User: The target is the flagellar protein FliS, from the Bacteroidota/Chlorobiota group: MYALRQQSADSDVAVMPSPVQTAATNRYRKEDSINLTPVQVIGRLYDVAILAIKKDDQDLARRAINELISALNFEYQEVSLGLFRLYDYCKTCLREGKKDEALNVLTELRGAWAEAFKL

The starting minibinder is: MSFKESFEKGDKSFEKRIKGFSLSEYARALVKVYALENVKDSEARKKKAREILRIYKEEQRLNEELLRNILSYMGEETRREFKEAYKEVYG

Modelled complex:
């Protein structure tokens, strides 16, 4: 409790593989065994799609976009349908050689996603 | 705007929803609503709505047209909560 804040032995903090580290490792492993949140998965999929487009890897880009589509929760029909259409538009853009347009849309969505969940 | 070709086949409602907004503004609004709808706990959802609105207020980027647009994507419960949060944040 109070001692953690008072660890003036932080001295060599960066290299402390102490017993406290072991306890924290146990807690970390439990949290690490918890799957990524849906939020984190979506962020990763945007990143994969964006990188794939920049590398002209259309197959990977389309697969990542399809995963974004499959992750939609259509319980919220209006907004999820809107996102589906944006994702489908991106695939059309890729098919038509308009990769800068697809990249712009996905980059905006990625930024908005991060902003929305950092609140 | 290539939206017309991509969605001409049957989604005039989609074209109407983005009329007067950039694609970027539309995408950002959709994502904010989607994020809100995916918060299942009502109290947590209300809290996130207030956080979103405080940022809009601080940046002075929310007007009546954008607010109306954002509300139009919401289900009834979330829309009611968002309107209440609006009154709390803006007075």
């Amino acid at each position: 409790m109070y001692a953690l804040r008072q660890q003036s032995a932080d001295s060599d903090v960066a290299v402390m593989p102490s017993p406290v580290q072991t306890a924290a490792t146990n807690r970390y492993r439990k949290e690490d065994s918890i799957n990524l949140t849906p939020v984190q998965v979506i962020g990763r999929l945007y990143d994969v799609a964006i990188l794939a487009i920049k590398k002209d890897d259309q197959d990977l880009a389309r697969r990542a976009i399809n995963e974004l589509i499959s992750a939609l929760n259509f319980e919220y029909q209006e907004v999820s349908l809107g996102l589906f259409r944006l994702y489908d538009y991106c695939k059309t853009c890729l098919r038509e050689g308009k990769k800068d347009e697809a990249l712009n849309v996905l980059t905006e969505l990625r930024g908005a996603w991060a902003e929305a969940f950092k609140l | 705007m290539s939206f017309k070709e991509s969605f001409e086949k049957g989604d005039k409602s989609f074209e109407k929803r983005i009329k007067g907004f950039s694609l970027s503004e539309y995408a950002r609004a959709l994502v904010k609503v989607y994020a809100l709808e995916n918060v299942k706990d009502s109290e947590a959802r209300k809290k996130k709505a207030r956080e979103i609105l405080r940022i809009y207020k601080e940046e002075q980027r929310l007007n009546e047209e954008l607010l109306r647009n954002i509300l139009s994507y919401m289900g009834e419960e979330t829309r009611r909560e968002f309107k209440e949060a609006y009154k709390e944040v803006y007075g």

How does it sit?

Expert: All structures and binding effects here are computed, not measured. The binder lays its second helix across a largely helical, nonpolar face of FliS. Binder Leu30, Val31 and Tyr34 meet target residues including Val79, Leu83, Leu109 and Trp113. Binder Phe3 and Phe7 rest against target Tyr89, while binder Arg17 and Lys32 form salt bridges with target Glu78 and Glu115, respectively.

User: Can I make the binder swap Ile52→Leu without losing binding?

Expert: No, predicted binding drops. Ile52, in the third helix, has no steady target contact, yet leucine leaves the design without a reliable pose. The contacts don't explain why.

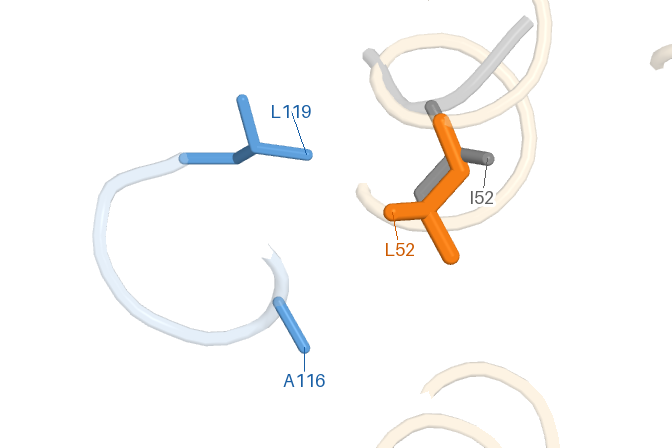
Ile52→Leu near target Ala116 and Leu119, with the old side chain gray, the new one orange and target residues blue. Dashes in these pictures mark polar contacts in a single prediction; the description keeps to bonds found in a majority of the models.

User: With Lys32→Tyr, does the binder hold on any differently?

Expert: Yes, it is predicted to hold on better, and this design becomes the current lead. On the second helix, lysine's salt bridge to target Glu115 gives way to a hydrogen bond, and the tyrosine also packs against target Ala112 and Ala116. Its ring probably helps by covering those small nonpolar residues.

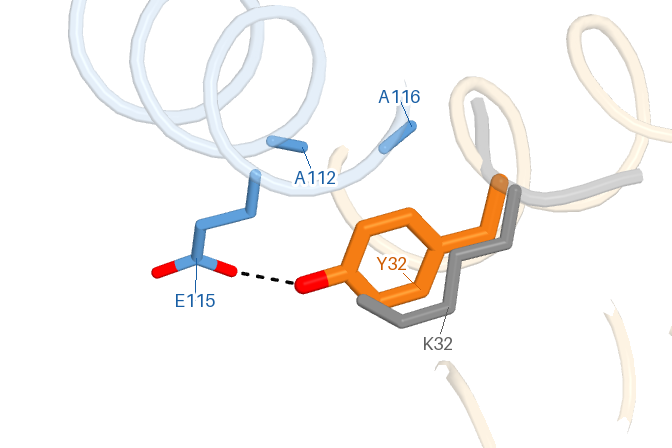
Lys32→Tyr with target Ala112, Glu115 and Ala116.

User: Assume Tyr34→Lys is introduced. Is binding predicted to drop?

Expert: Yes, it is. Tyr34 nestles among target Leu72, Val79, Leu83 and Trp113 and hydrogen-bonds to the backbone of target Asn73. Lysine keeps only Leu83 and Trp113, and binder Asn38 and Tyr73 lose contacts too. A slender, charged chain seems a poor filler for this pocket.

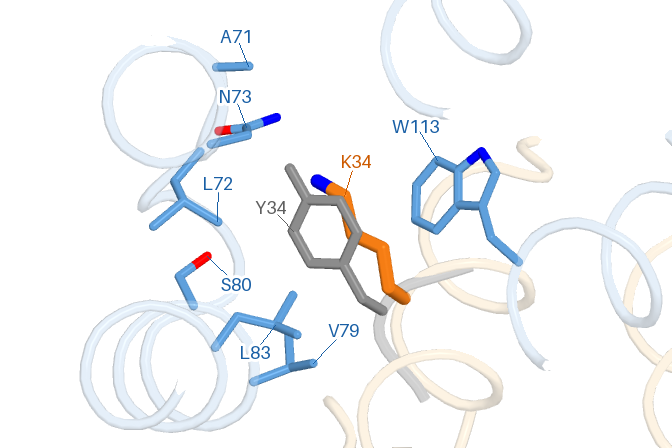
Tyr34→Lys with target residues including Leu72, Asn73, Val79, Leu83 and Trp113.

User: Is Asp11→Leu bad news for binding?

Expert: Yes, predicted binding suffers. Asp11, in a binder loop, only grazes target Tyr89, whereas leucine packs against it. That added contact doesn't account for the decline.

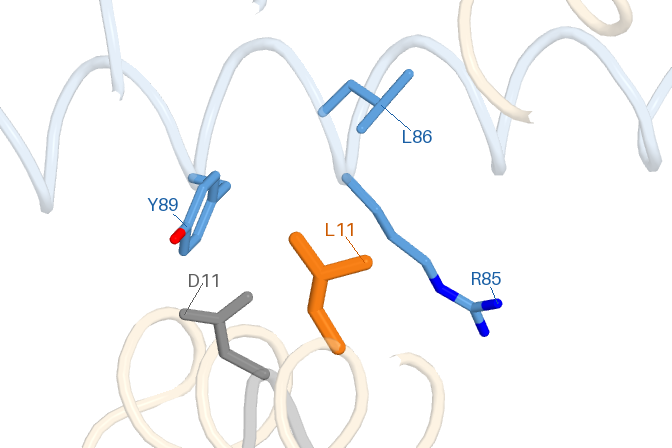
Asp11→Leu with target Arg85, Leu86 and Tyr89.

User: Is the Leu30→Ser design a weaker or stronger partner?

Expert: Weaker, by prediction. Leu30, midway along the second helix, covers target Gly82, Leu83 and Leu86. Serine reaches only Leu83, probably leaving a nonpolar hollow underfilled, and binder Asn38 slips off target Tyr76.

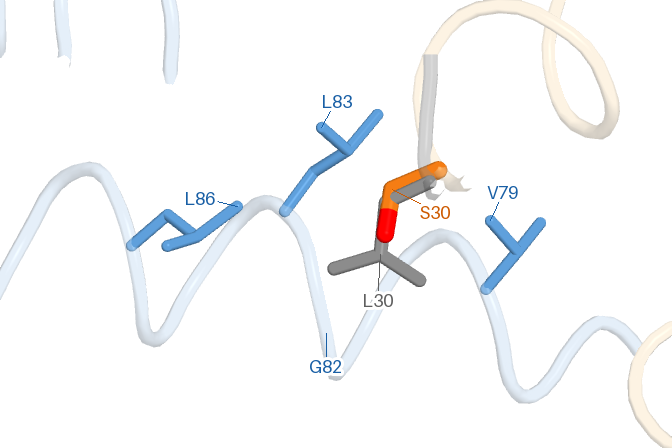
Leu30→Ser with target Val79, Gly82, Leu83 and Leu86.

User: True or false: Tyr73→Leu would boost the binder's affinity.

Expert: True, predicted affinity rises sharply, making this the current lead, with Tyr32 retained. Binder Tyr73, in the fourth helix, lies against target Glu78 and Val79. Leucine touches only Val79, and the binder repositions. The smaller side chain may allow better seating, though the contacts alone don't explain so large a gain.

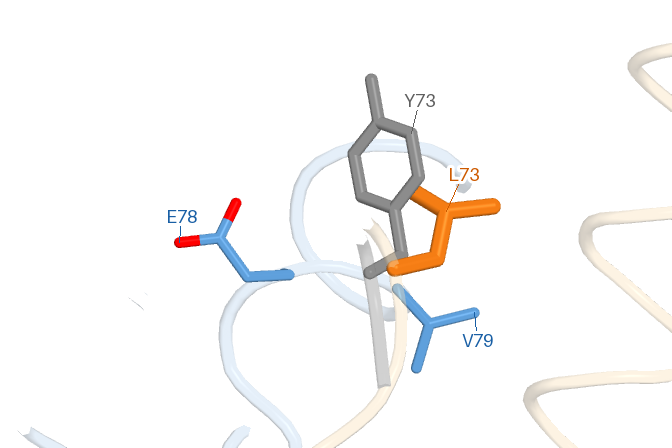
Tyr73→Leu with target Glu78 and Val79, the old binder overlaid on the new pose.

User: Can I order Lys48→Asn without worrying about binding?

Expert: No, predicted binding falls steeply. Lys48 reaches from the third helix to hydrogen-bond with the backbone of target Ala116. Asparagine merely brushes target Leu119, and the pose moves. It is probably too short to keep that anchor.

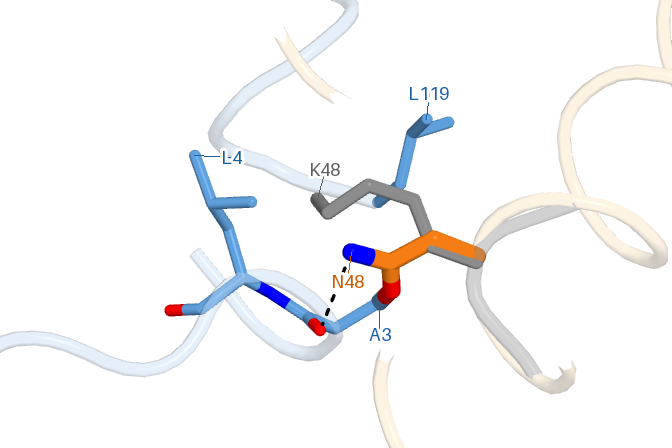
Lys48→Asn with target Ala3, Leu4 and Leu119, the old binder overlaid on the new pose.

User: Does Glu37→Leu change the binder's hold?

Expert: Yes, the modelled hold weakens. Near the end of the second helix, leucine keeps both of glutamate's contacts with target Tyr76: packing and a backbone hydrogen bond. However, the binder shifts and its Asn38 loses touch with Tyr76, which may be the cost.

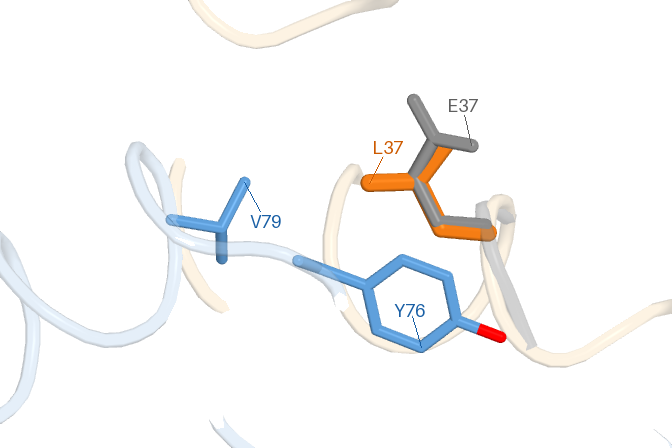
Glu37→Leu with target Tyr76 and Val79, the old binder overlaid on the new pose.

User: Suppose we introduce Leu30→Ile. Is binding expected to drop?

Expert: Yes, a drop is expected. In the current lead, Leu30 touches target Val79, Gly82, Leu83 and Leu86. Isoleucine misses Leu86, which binder Tyr26 picks up as the pose adjusts. The two side chains are equally large, so shape appears to matter.

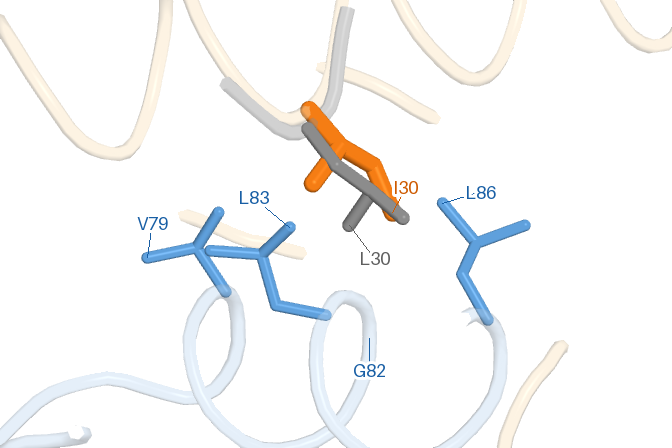
Leu30→Ile with target Val79, Gly82, Leu83 and Leu86.

User: Is Leu30→Arg bad news?

Expert: Yes, predicted binding suffers badly. Leucine's fit between target Val79 and Leu86 gives way to no dependable pose at all. Burying a long, charged side chain among nonpolar residues is probably too costly.

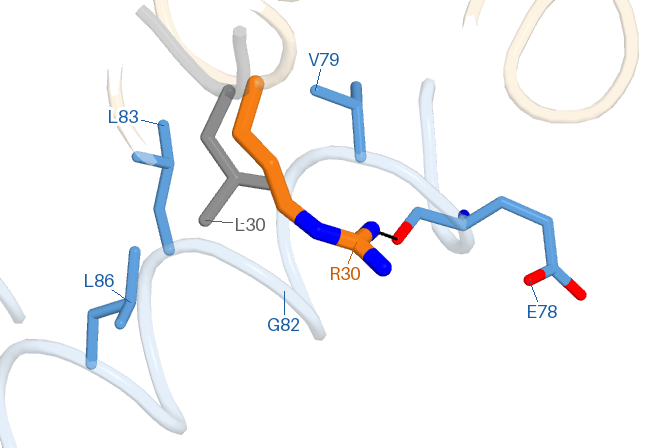
Leu30→Arg with target Glu78, Val79, Gly82, Leu83 and Leu86.

User: Does Leu30→Trp make a weaker or stronger partner?

Expert: Much weaker, the predictions say, and again the binder finds no convincing placement. Tryptophan is hydrophobic, but its double ring likely overfills the space leucine occupies over target Gly82.

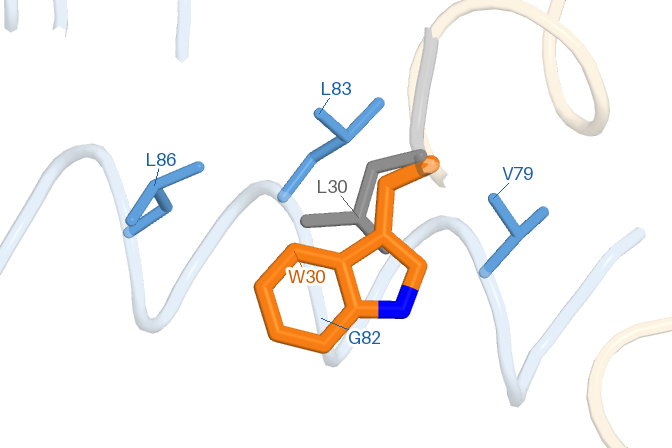
Leu30→Trp with target Val79, Gly82, Leu83 and Leu86.

User: True or false: Arg28→Glu would raise affinity.

Expert: False; predicted affinity goes down. In the current lead, Arg28 on the second helix forms salt bridges with target Glu108 and Glu115. Glutamate keeps the packing against target Ala112 but loses both bridges, and is probably repelled by those acids. The pose shifts, and although binder Phe7 and Tyr26 reach target Leu86, binder Tyr32 loses its hydrogen bond.

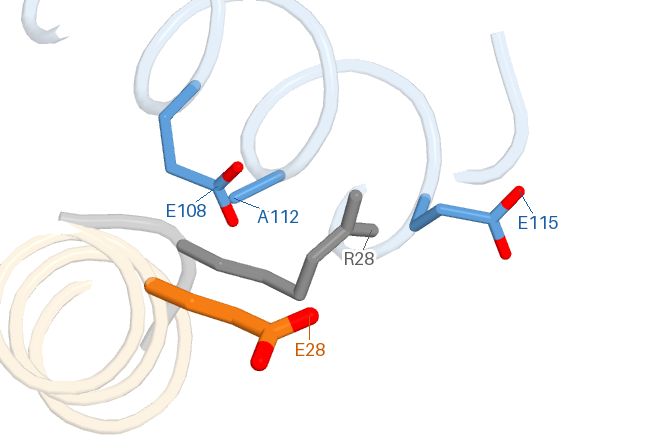
Arg28→Glu with target Glu108, Ala112 and Glu115.

User: Can I order Glu84→Ala without losing binding?

Expert: Yes, predicted binding holds about steady. The pose moves, but neither residue at this fifth-helix position keeps contact with FliS. The current lead stays.

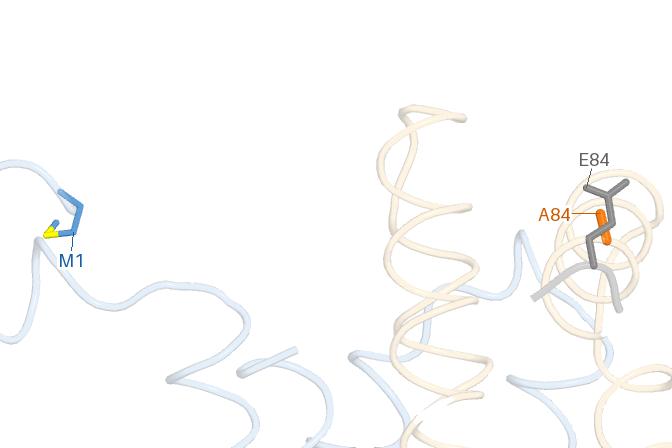
Glu84→Ala with target Met1.

User: Does the binder hold on any differently with Lys83→Ala?

Expert: Not really; the predicted hold is much the same, despite a shifted pose. Binder position 83, also in the fifth helix, has no lasting target contact before or after. The swap isn't kept.

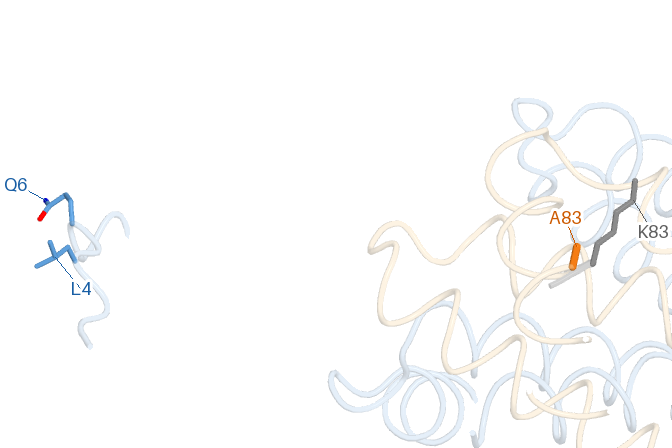
Lys83→Ala with target Leu4 and Gln6.

User: Assume Tyr86→Ala is introduced. Does predicted binding drop?

Expert: No, it stays roughly level. Neither tyrosine nor alanine at binder position 86 engages the target steadily, so the interface apparently doesn't need this ring. The current lead is unchanged.

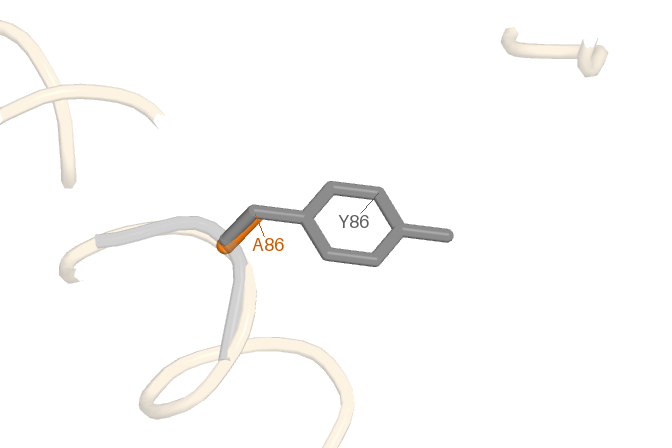
Tyr86→Ala, the old binder overlaid on the new pose, with no target residue close enough to draw.

User: Is Glu37→Asn bad news for binding?

Expert: Yes, modelled binding suffers. Asparagine still leans on target Tyr76, but the backbone hydrogen bond disappears. As with leucine here, binder Asn38 comes away from Tyr76, suggesting that glutamate helps position this end of the helix.

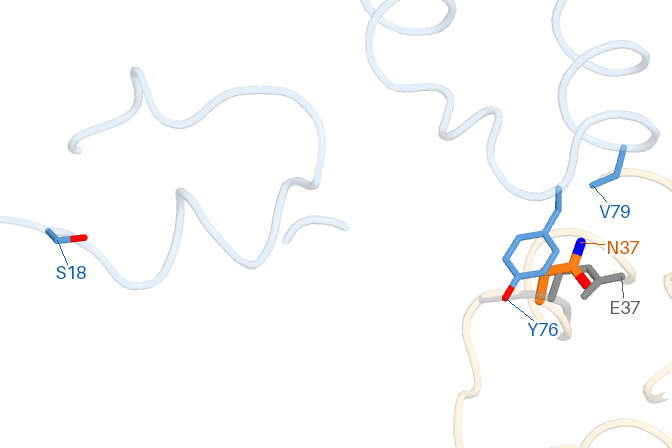
Glu37→Asn with target Ser18, Tyr76 and Val79.

User: Is the Ser24→Lys design a weaker or stronger partner?

Expert: Stronger, by prediction, so it becomes the current lead. Early in the second helix, both residues pack against target Glu108. Lysine's positive charge may suit that acidic neighbor, though no salt bridge appears. The pose also shifts, bringing binder Phe14 onto target Asn104 and Val105, which may outweigh binder Lys4 approaching the likewise positive target Arg85.

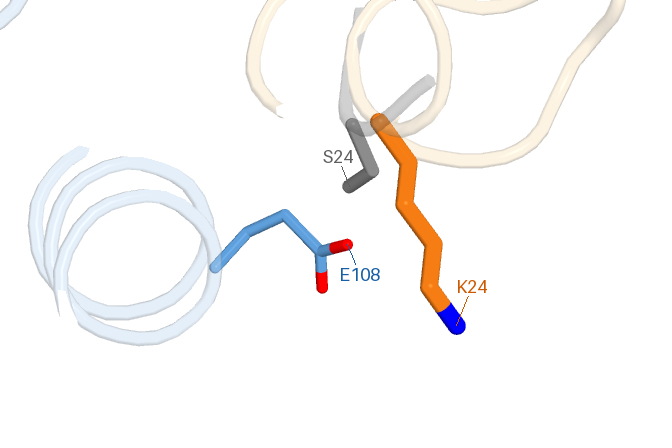
Ser24→Lys with target Glu108.

User: Which design is best overall?

Expert: The one combining Lys32→Tyr, Tyr73→Leu and Ser24→Lys. It is predicted to bind far better than the start, with a confidently modelled interface: MSFKESFEKGDKSFEKRIKGFSLKEYARALVYVYALENVKDSEARKKKAREILRIYKEEQRLNEELLRNILSLMGEETRREFKEAYKEVYG

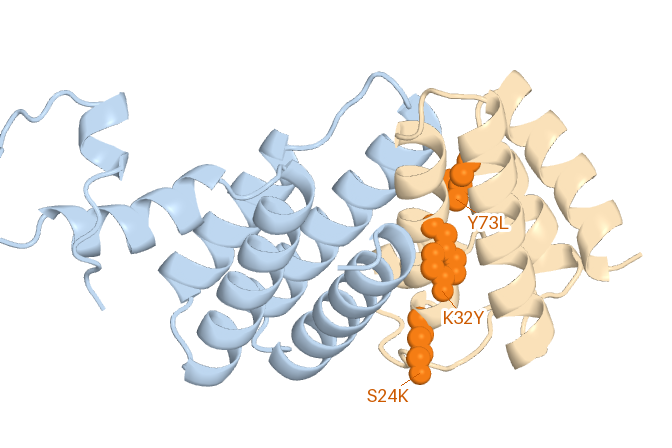
The whole final complex, with the target pale blue, the binder pale orange and side chains that differ from the start as orange spheres.

User: So what does FliS want from a binder?

Expert: The predictions favor a helix with closely fitted side chains along the target's nonpolar face. Binder position 30 prefers leucine, over target Gly82, Leu83 and Leu86. Position 34 suits tyrosine, which fills the pocket by target Trp113 and bonds to the backbone. Binder Ala27, Val31, Val33 and Ala35 complete this surface, though no swap probes them.

Around that core, the predictions favor positive side chains at binder positions 24 and 28, facing the acidic patch of target Glu108 and Glu115, and tyrosine at 32 to cover target Ala116. They also favor binder Lys48 for its reach to the target backbone, Glu37 beside target Tyr76, and leucine over tyrosine at 73, against target Val79. Binder positions 83, 84 and 86 each tolerate alanine.

Avoid charge at 30 or 34, a smaller, bulkier or differently branched residue at 30, an acid at 28, and a short side chain at 48. Don't assume that added nonpolar contact or a conservative swap is safe, either: leucine at binder position 11 or 52 lowers predicted binding.